Engineer: The target is a DUF6265 domain-containing protein from Pseudomonadota: MALAWSVAAAIPAAAAGGAAIDQLAWMSGTWGAEKDGRWTEEHWTAPRGGLMLGVNRTGAGDAARGFEFLRIQAGSDGVLSYWAAPAGQAPVPFRLTASTADSVTFENPQHDFPTVITYRREGDRLQATIAGPGGAKAMSWTWQRR

The starting design is a 91-residue minibinder: MSKKLLTVEEILEVVEEYAQFIRLEGAPNFVKVVEKVLKEAAGEITEDELYELADKLYEKVMKNPKLNDEKAMEKELKKLLKELKKKKEKQ

The two are predicted to dock like this:
């Protein structure tokens, strides 16, 4: 049927975890930004064994201000999820809802804030955006590849 | 050193840039307060002064989590802005 166009043209972002996660290899690497001694960086491993590990840290000069442990892997339903664990806290899952060749979106509508996390790559730049319902209170980070 | 006094639009751009360098529970409320208060100082502060005020508020909130409240942060930042202006008048 002609309606198979939209189904056949789209690669389901929710495909099996191992194959789907390989499509996120574009966000792997070391990413950073720095200005006047203030710094922020995020590191992601390449996909391996259905898993990507990430870490973020921020600081100024010789002092760290904060960090977060991150991972991406399939949850029990086979859909990729993004787990965020600020220092000393239990991981919070965000389920993959959209993906393109250079972007990915994870959502948890039951979380207070954020409810949406988006990563997008443009060349040697990686952008992360967090937001609440309807795009409320959006914050973004833009890093350069190191 | 930046000595240029910031317009309202430039203050918004600098606050957005500054926000990249913080990790704080409730960070959107922190950023909102900094924008709201410092917009009122358009034409009166430089980029370096904006960063200084934001850093001072950030450090106070980290030392006293009860300050992580929109109204409390607004009051505190207004005090910091007054102190900066008095310091500049002496120079």
């Amino acid at each position: 049927m002609a309606l198979a166009w939209s189904v056949a043209a789209a690669i389901p972002a929710a495909a099996a975890g191992g194959a789907a996660i390989d499509q996120l290899a574009w966000m792997s690497g070391t990413w950073g930004a720095e200005k006047d001694g203030r710094w922020t960086e995020e590191h992601w491993t390449a996909p391996r064994g259905g898993l990507m590990l990430g870490v973020n840290r921020t600081g100024a000069g010789d002092a760290a201000r904060g960090f977060e442990f991150l991972r991406i892997q399939a949850g029990s339903d086979g859909v990729l999820s993004y787990w965020a664990a600020p220092a000393g806290q239990a991981p919070v899952p965000f389920r993959l809802t959209a993906s393109t060749a250079d972007s990915v979106t994870f959502e948890n509508p039951q979380h207070d804030f954020p409810t949406v996390i988006t990563y997008r790559r443009e060349g040697d730049r990686l952008q992360a955006t967090i937001a609440g319902p309807g795009g409320a209170k959006a914050m973004s980070w833009t890093w350069q590849r190191r | 050193m930046s000595k240029k006094l910031l317009t309202v639009e430039e203050i918004l751009e600098v606050v957005e840039e500054y926000a990249q360098f913080i990790r704080l529970e409730g960070a959107p409320n922190f950023v909102k307060v900094v924008e709201k208060v410092l917009k009122e100082a358009a034409g009166e502060i430089t980029e370096d002064e904006l960063y200084e005020l934001a850093d001072k508020l950030y450090e106070k909130v980290m030392k006293n989590p009860k300050l992580n409240d929109e109204k409390a942060m607004e009051k505190e930042l207004k005090k910091l802005l007054k102190e900066l202006k008095k310091k500049k008048e002496k120079q």

How does it sit?

Analyst: Mostly against the target's strands. On helix 1, Q20 hydrogen-bonds with target W141 and T142, while F21 rests on target residues 33–35 and 38–40. Helix 2 meets target F113, K137 and M139, and acidic residues on helix 3 pair with target K35, R38 and R65. All structures and outcomes here are predictions, untested by experiment.

Engineer: Is the variant with Q20→K and D55→E a tighter or looser binder?

Analyst: Much looser, as predicted, with no reliable pose. Originally Q20 lies against target W141, and D55 pairs with target R38 and R65. Either substitution could be responsible.

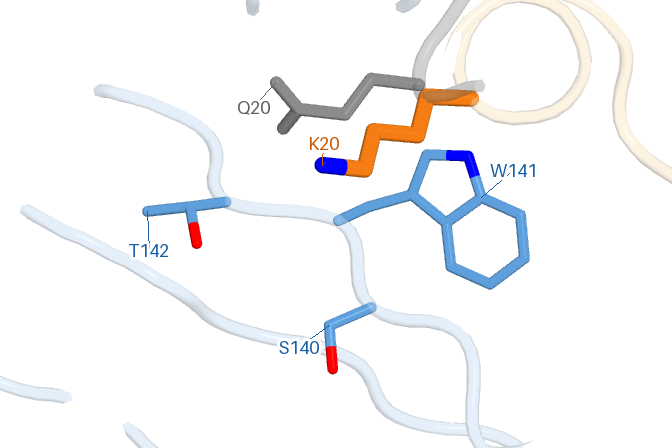
Q20→K near target S140, W141 and T142, with the old side chain gray, the new orange and target residues blue. The close-ups each come from a single predicted structure, whose polar contacts are dashed; the description keeps to bonds found in a majority of the models.

Engineer: Does the E17→R variant hold on as well as the start?

Analyst: No, it's predicted to hold less well, and its placement is uncertain. E17 forms a salt bridge with target K35, so arginine probably turns attraction into repulsion.

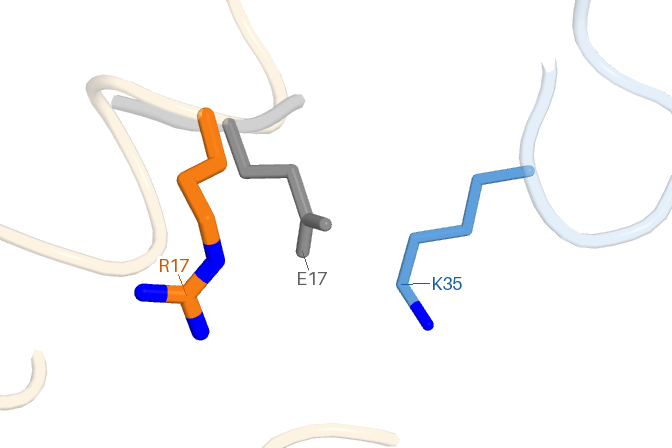
E17→R beside target K35.

Engineer: Would A19→Y with P28→K hurt binding?

Analyst: Yes, it's predicted to hurt, and no dependable pose emerges. A19 grazes target M139 and W141, while P28 nestles against target F113, K137 and M139. Tyrosine may crowd the site, or lysine may repel that K137.

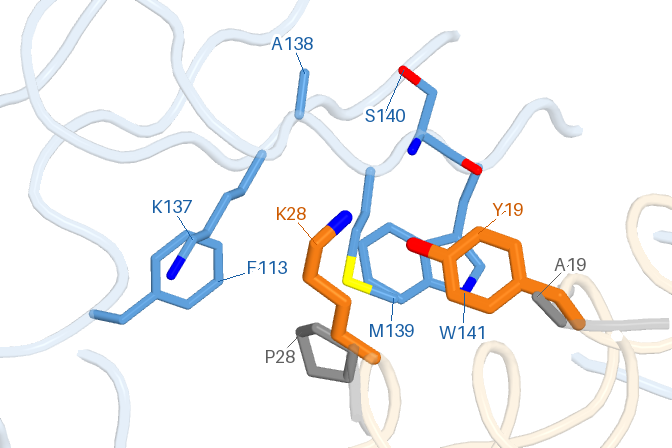
A19→Y and P28→K near target F113, K137, M139 and W141.

Engineer: Is the N29→D variant tighter or looser?

Analyst: Tighter, by prediction, and it becomes the working design. Asparagine only brushes target K137, whereas the similarly sized, negatively charged aspartate forms a salt bridge with it, which likely explains the gain.

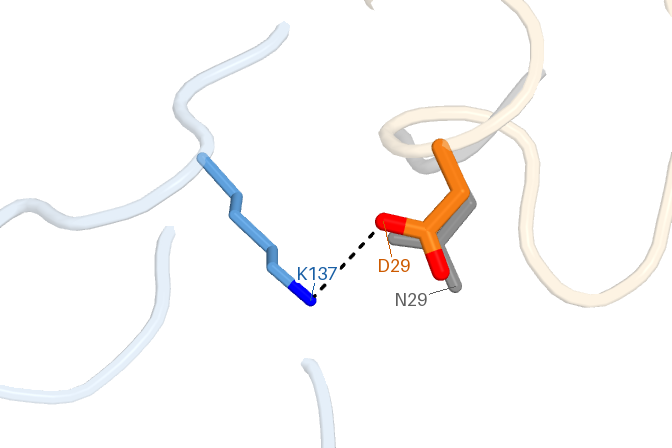
N29→D beside target K137.

Engineer: Does it hold on as well with L24→A added?

Analyst: No, its predicted hold weakens. This loop leucine has no lasting target contact, while alanine rests on target M139. Perhaps the larger side chain supports the loop's shape.

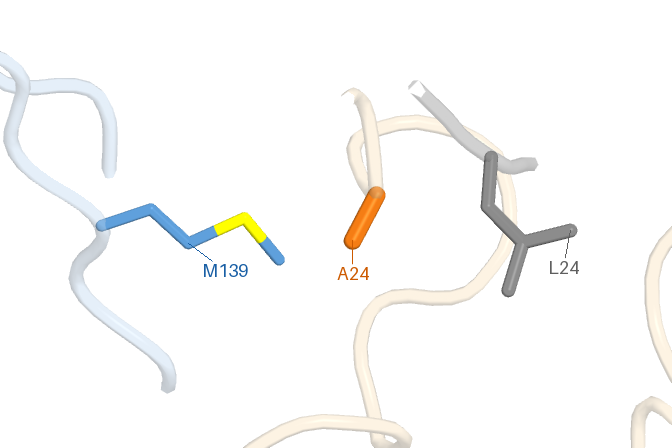
L24→A beside target M139.

Engineer: Would E47→R with Y51→R hurt?

Analyst: Yes, it's expected to. Position 47 loses its salt bridge to target K35. R51 pairs with target D36, but puts positive charge beside target R38, where tyrosine packs without repulsion. Binder Q20 also loses its contacts with target W141, so several causes are plausible.

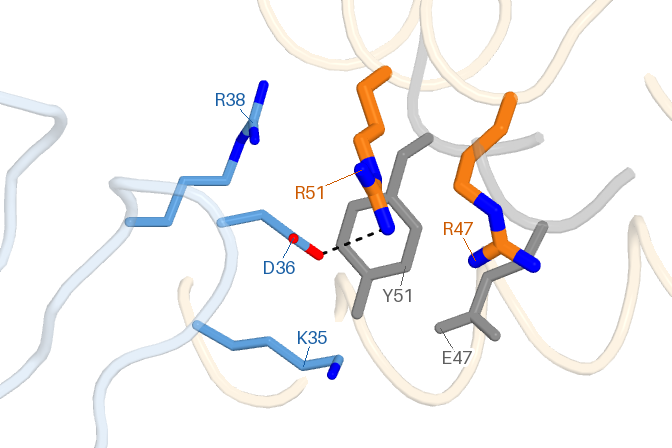
E47→R and Y51→R near target K35, D36 and R38.

Engineer: Relative to the working design, is E49→D tighter or looser?

Analyst: Looser in the prediction, though neither residue on helix 3 steadily touches the target. Binder Q20 trades a hydrogen bond with target W141 for one with S140, but the connection to this substitution is unclear.

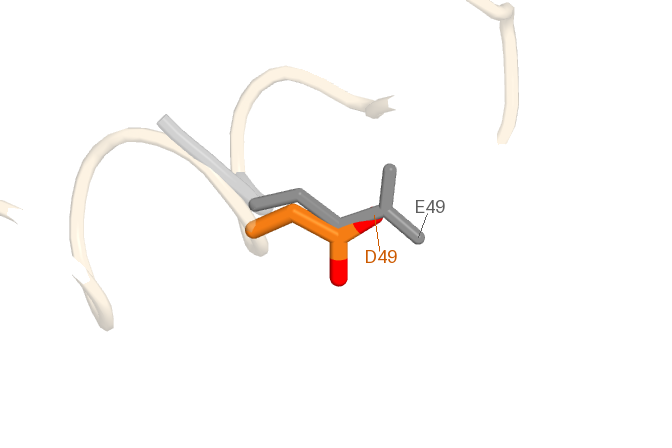
E49→D, with no target residue close enough to show.

Engineer: Does the variant with Q20→Y and I22→Q keep its grip?

Analyst: No, its predicted grip is far weaker, with no trustworthy pose. Tyrosine may be unable to reproduce glutamine's hydrogen bond to the backbone of target T142. Loop residue I22 only skims target T58 and R65, but making it polar could also matter.

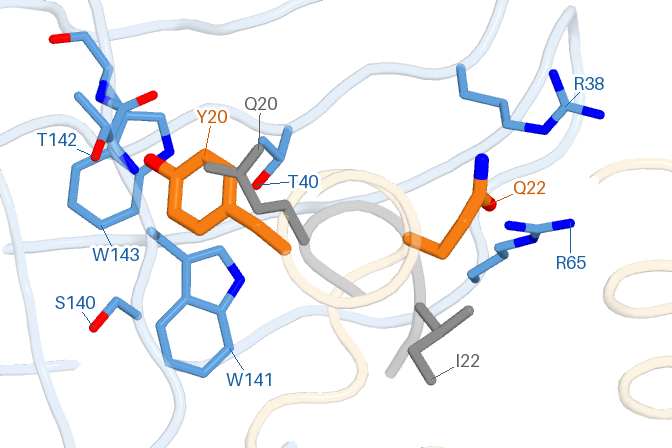
Q20→Y and I22→Q laid onto the earlier pose, near target R65, W141 and T142.

Engineer: Would K3→E with V34→L hurt?

Analyst: Yes, modelled binding suffers. Neither loop position 3 nor position 34 on helix 2 engages the target before or after, so contacts don't explain it.

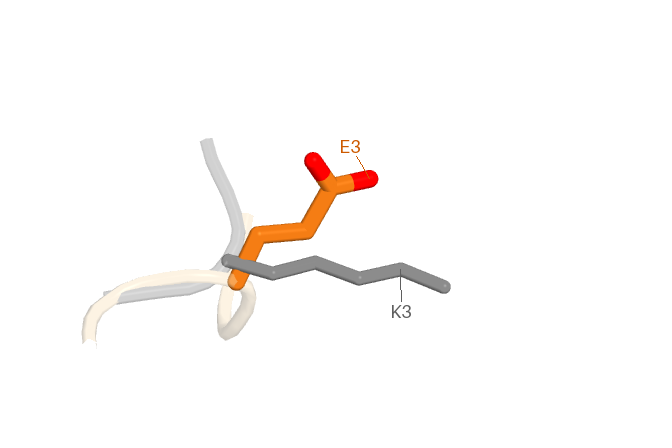
K3→E, with the old binder laid onto the new pose and no target residue nearby.

Engineer: Is the variant with L5→E and M62→A tighter or looser?

Analyst: Tighter, as computed, and both join the working design. Neither loop position 5 nor position 62 on helix 3 has a steady target contact in either form. Binder R23 gains packing against target R65, while binder E17 loses its bridge to target K35. The benefit may be indirect, and neither substitution can be singled out.

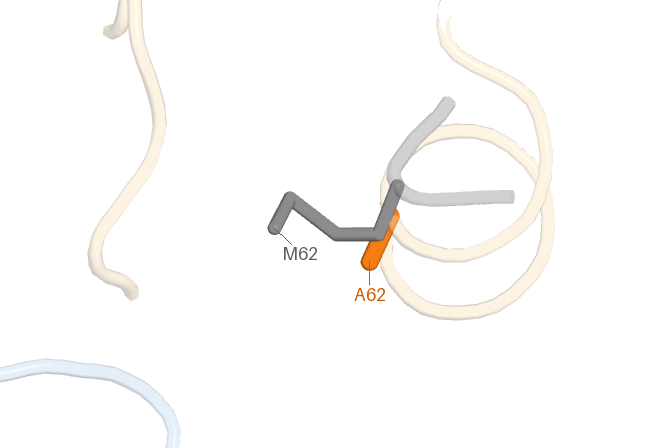
M62→A, with no target residue close enough to show.

Engineer: Does the E59→D variant hold on as well?

Analyst: No, it's predicted to hold far less well. Both acids reach target R65 from helix 3, but binder F21 loses a backbone hydrogen bond to that arginine, and binder R23 stops packing on it. The shorter side chain may shift the arrangement there, outweighing new contacts from binder E17 and Y58.

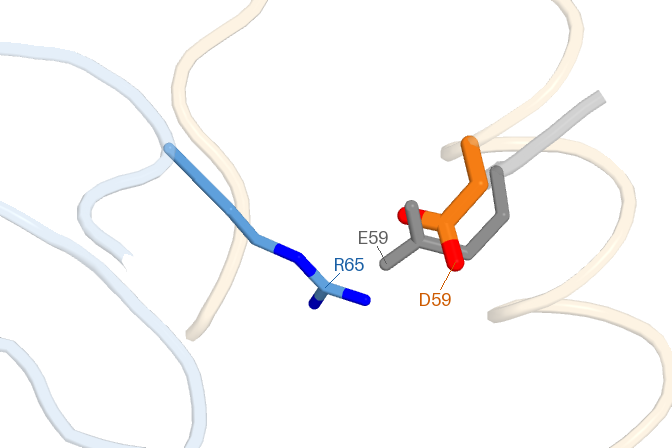
E59→D beside target R65.

Engineer: Would I22→V hurt?

Analyst: Yes, predicted affinity drops. Isoleucine lightly touches target T58 and R65. With valine, position 22 gains a backbone hydrogen bond to target W141 as binder Q20 loses its own, and binder F21 and R23 lose contacts with target R65. The loop seems to settle differently.

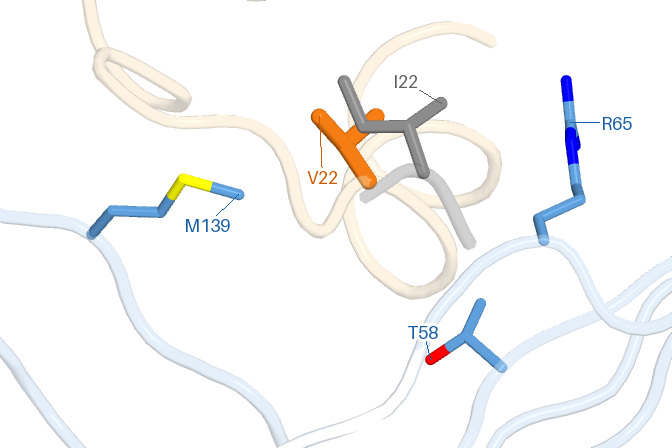
I22→V near target T58, R65 and M139.

Engineer: Is E59→D combined with N68→K tighter or looser?

Analyst: Far looser, by prediction. Binder loop position 68 stays off the target. D59 keeps the bridge to target R65, but the same binder F21 and R23 contacts disappear, consistent with the effect of E59→D alone.

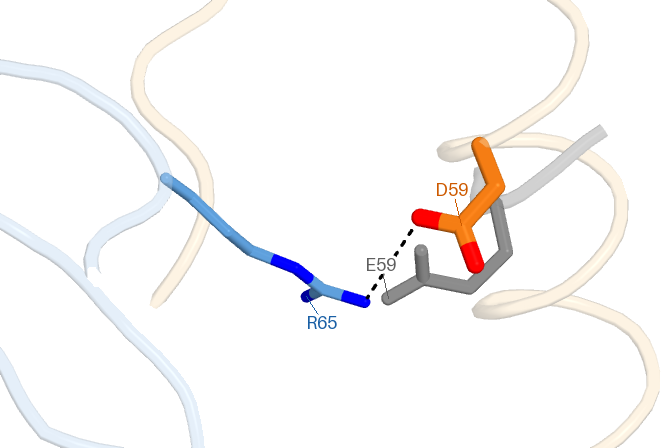
E59→D next to target R65.

Engineer: Does the R23→A variant hold on as well as the working design?

Analyst: No, its modelled hold is much weaker. This loop arginine hydrogen-bonds to target N56, pairs with target E68 and lies against target R65 and G66. Alanine makes only glancing contacts, plausibly because it lacks both reach and charge.

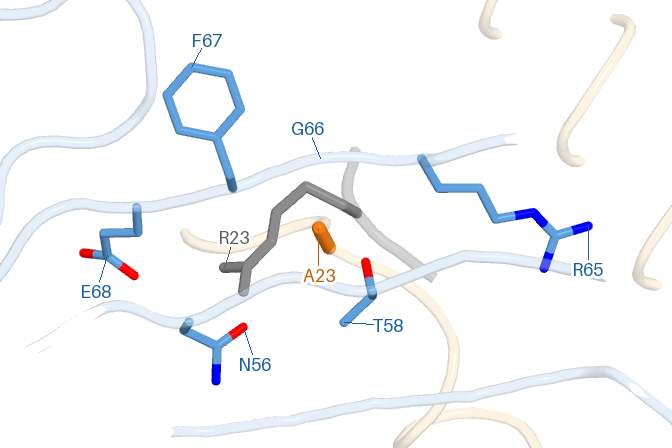
R23→A near target N56, R65, G66 and E68.

Engineer: Would Q20→H with D55→W hurt?

Analyst: Yes, it's predicted to hurt badly, leaving no credible pose. Tryptophan cannot replace aspartate's salt bridges to target R38 and R65, and histidine may fit poorly at target W141 and T142. Their effects can't be separated.

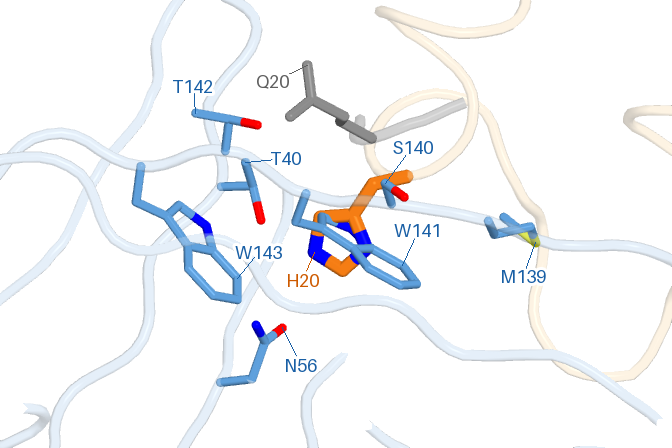
Q20→H laid onto the earlier pose, near target S140, W141 and T142.

Engineer: Is the variant with E25→N and E47→K tighter or looser?

Analyst: Much looser in the prediction. Loop position 25, previously free, now brushes target F113, and position 47 switches its salt bridge from target K35 to D36. Binder Q20, F21 and R23 lose hydrogen bonds to target W141, R65 and N56, respectively, and the new contacts apparently don't compensate.

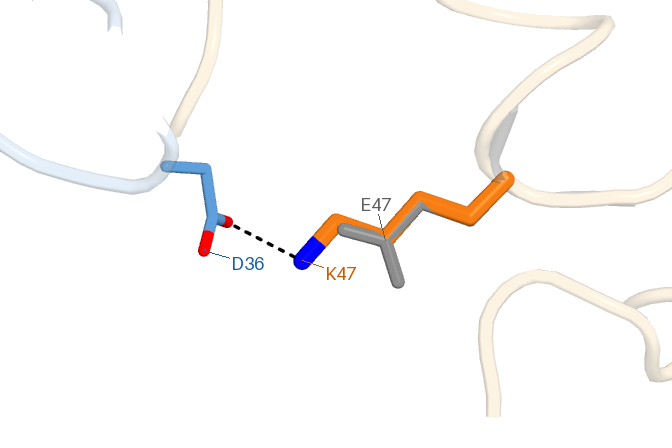
E47→K beside target D36, with the old binder laid onto the new pose.

Engineer: With F21→L and Y51→G, does the binder hold on as well?

Analyst: No, computed binding falls sharply, and the pose is unresolved. F21 covers the target's strands around K35, R38 and W39, and Y51 leans on the same lysine and arginine. Removing both rings probably sacrifices broad packing, and glycine may also destabilize helix 3.

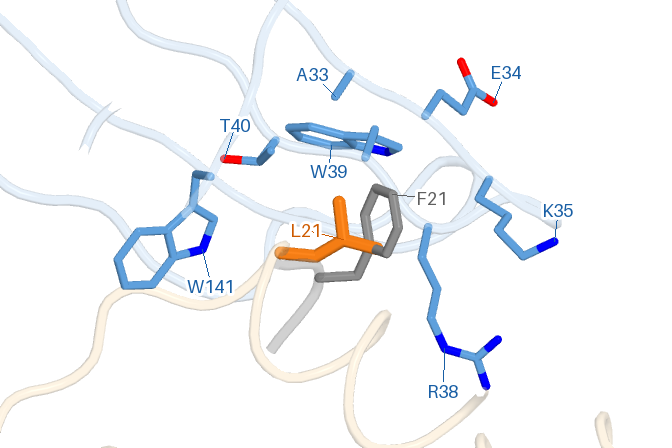
F21→L near target K35, R38, W39 and T40.

Engineer: Would R23→A with K39→V hurt?

Analyst: No, it's actually predicted to help, and both are kept. A23 rests on target R65, without arginine's links to target N56 and E68. Binder position 39, on helix 2, has no steady target contact either way. Since R23→A alone does so poorly, K39→V appears to make the difference in this pairing, though the contacts don't show how.

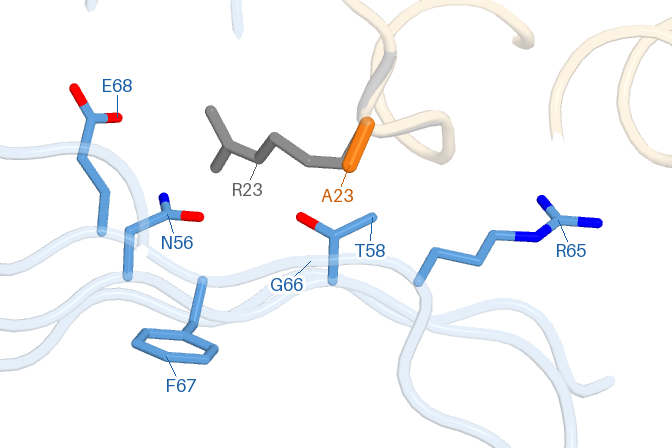
R23→A near target N56, R65, G66 and E68.

Engineer: Which design is best overall?

Analyst: The one carrying L5→E, R23→A, N29→D, K39→V and M62→A: MSKKELTVEEILEVVEEYAQFIALEGAPDFVKVVEKVLVEAAGEITEDELYELADKLYEKVAKNPKLNDEKAMEKELKKLLKELKKKKEKQ

It is predicted to bind far better than the start, with a confidently modelled interface.

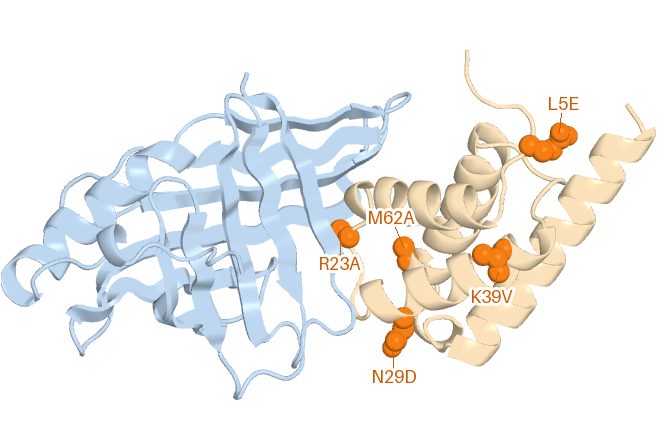
The final complex, with the target pale blue, the binder pale orange and side chains that differ from the start as orange spheres.

Engineer: What does this target want from a binder?

Analyst: The predictions favor acids facing its positive residues: binder D29 at target K137, E47 at target K35, D55 at target R38 and R65, and E59 at target R65. Length matters as well as charge, since aspartate at 59 keeps its bridge yet fares much worse.

They also favor keeping glutamine at 20 for hydrogen bonding with target W141 and T142, aromatic rings at 21 and 51 over target K35 and R38, and compact A27 and P28 against target M139. That evidence, like the case for E47 and D55, rests on contacts or paired substitutions.

They argue against positive charge at binder positions 17 and probably 47, and against shrinking binder I22 or L24. Alanine at 23 is favored only alongside valine at 39, so positions away from the interface deserve attention too.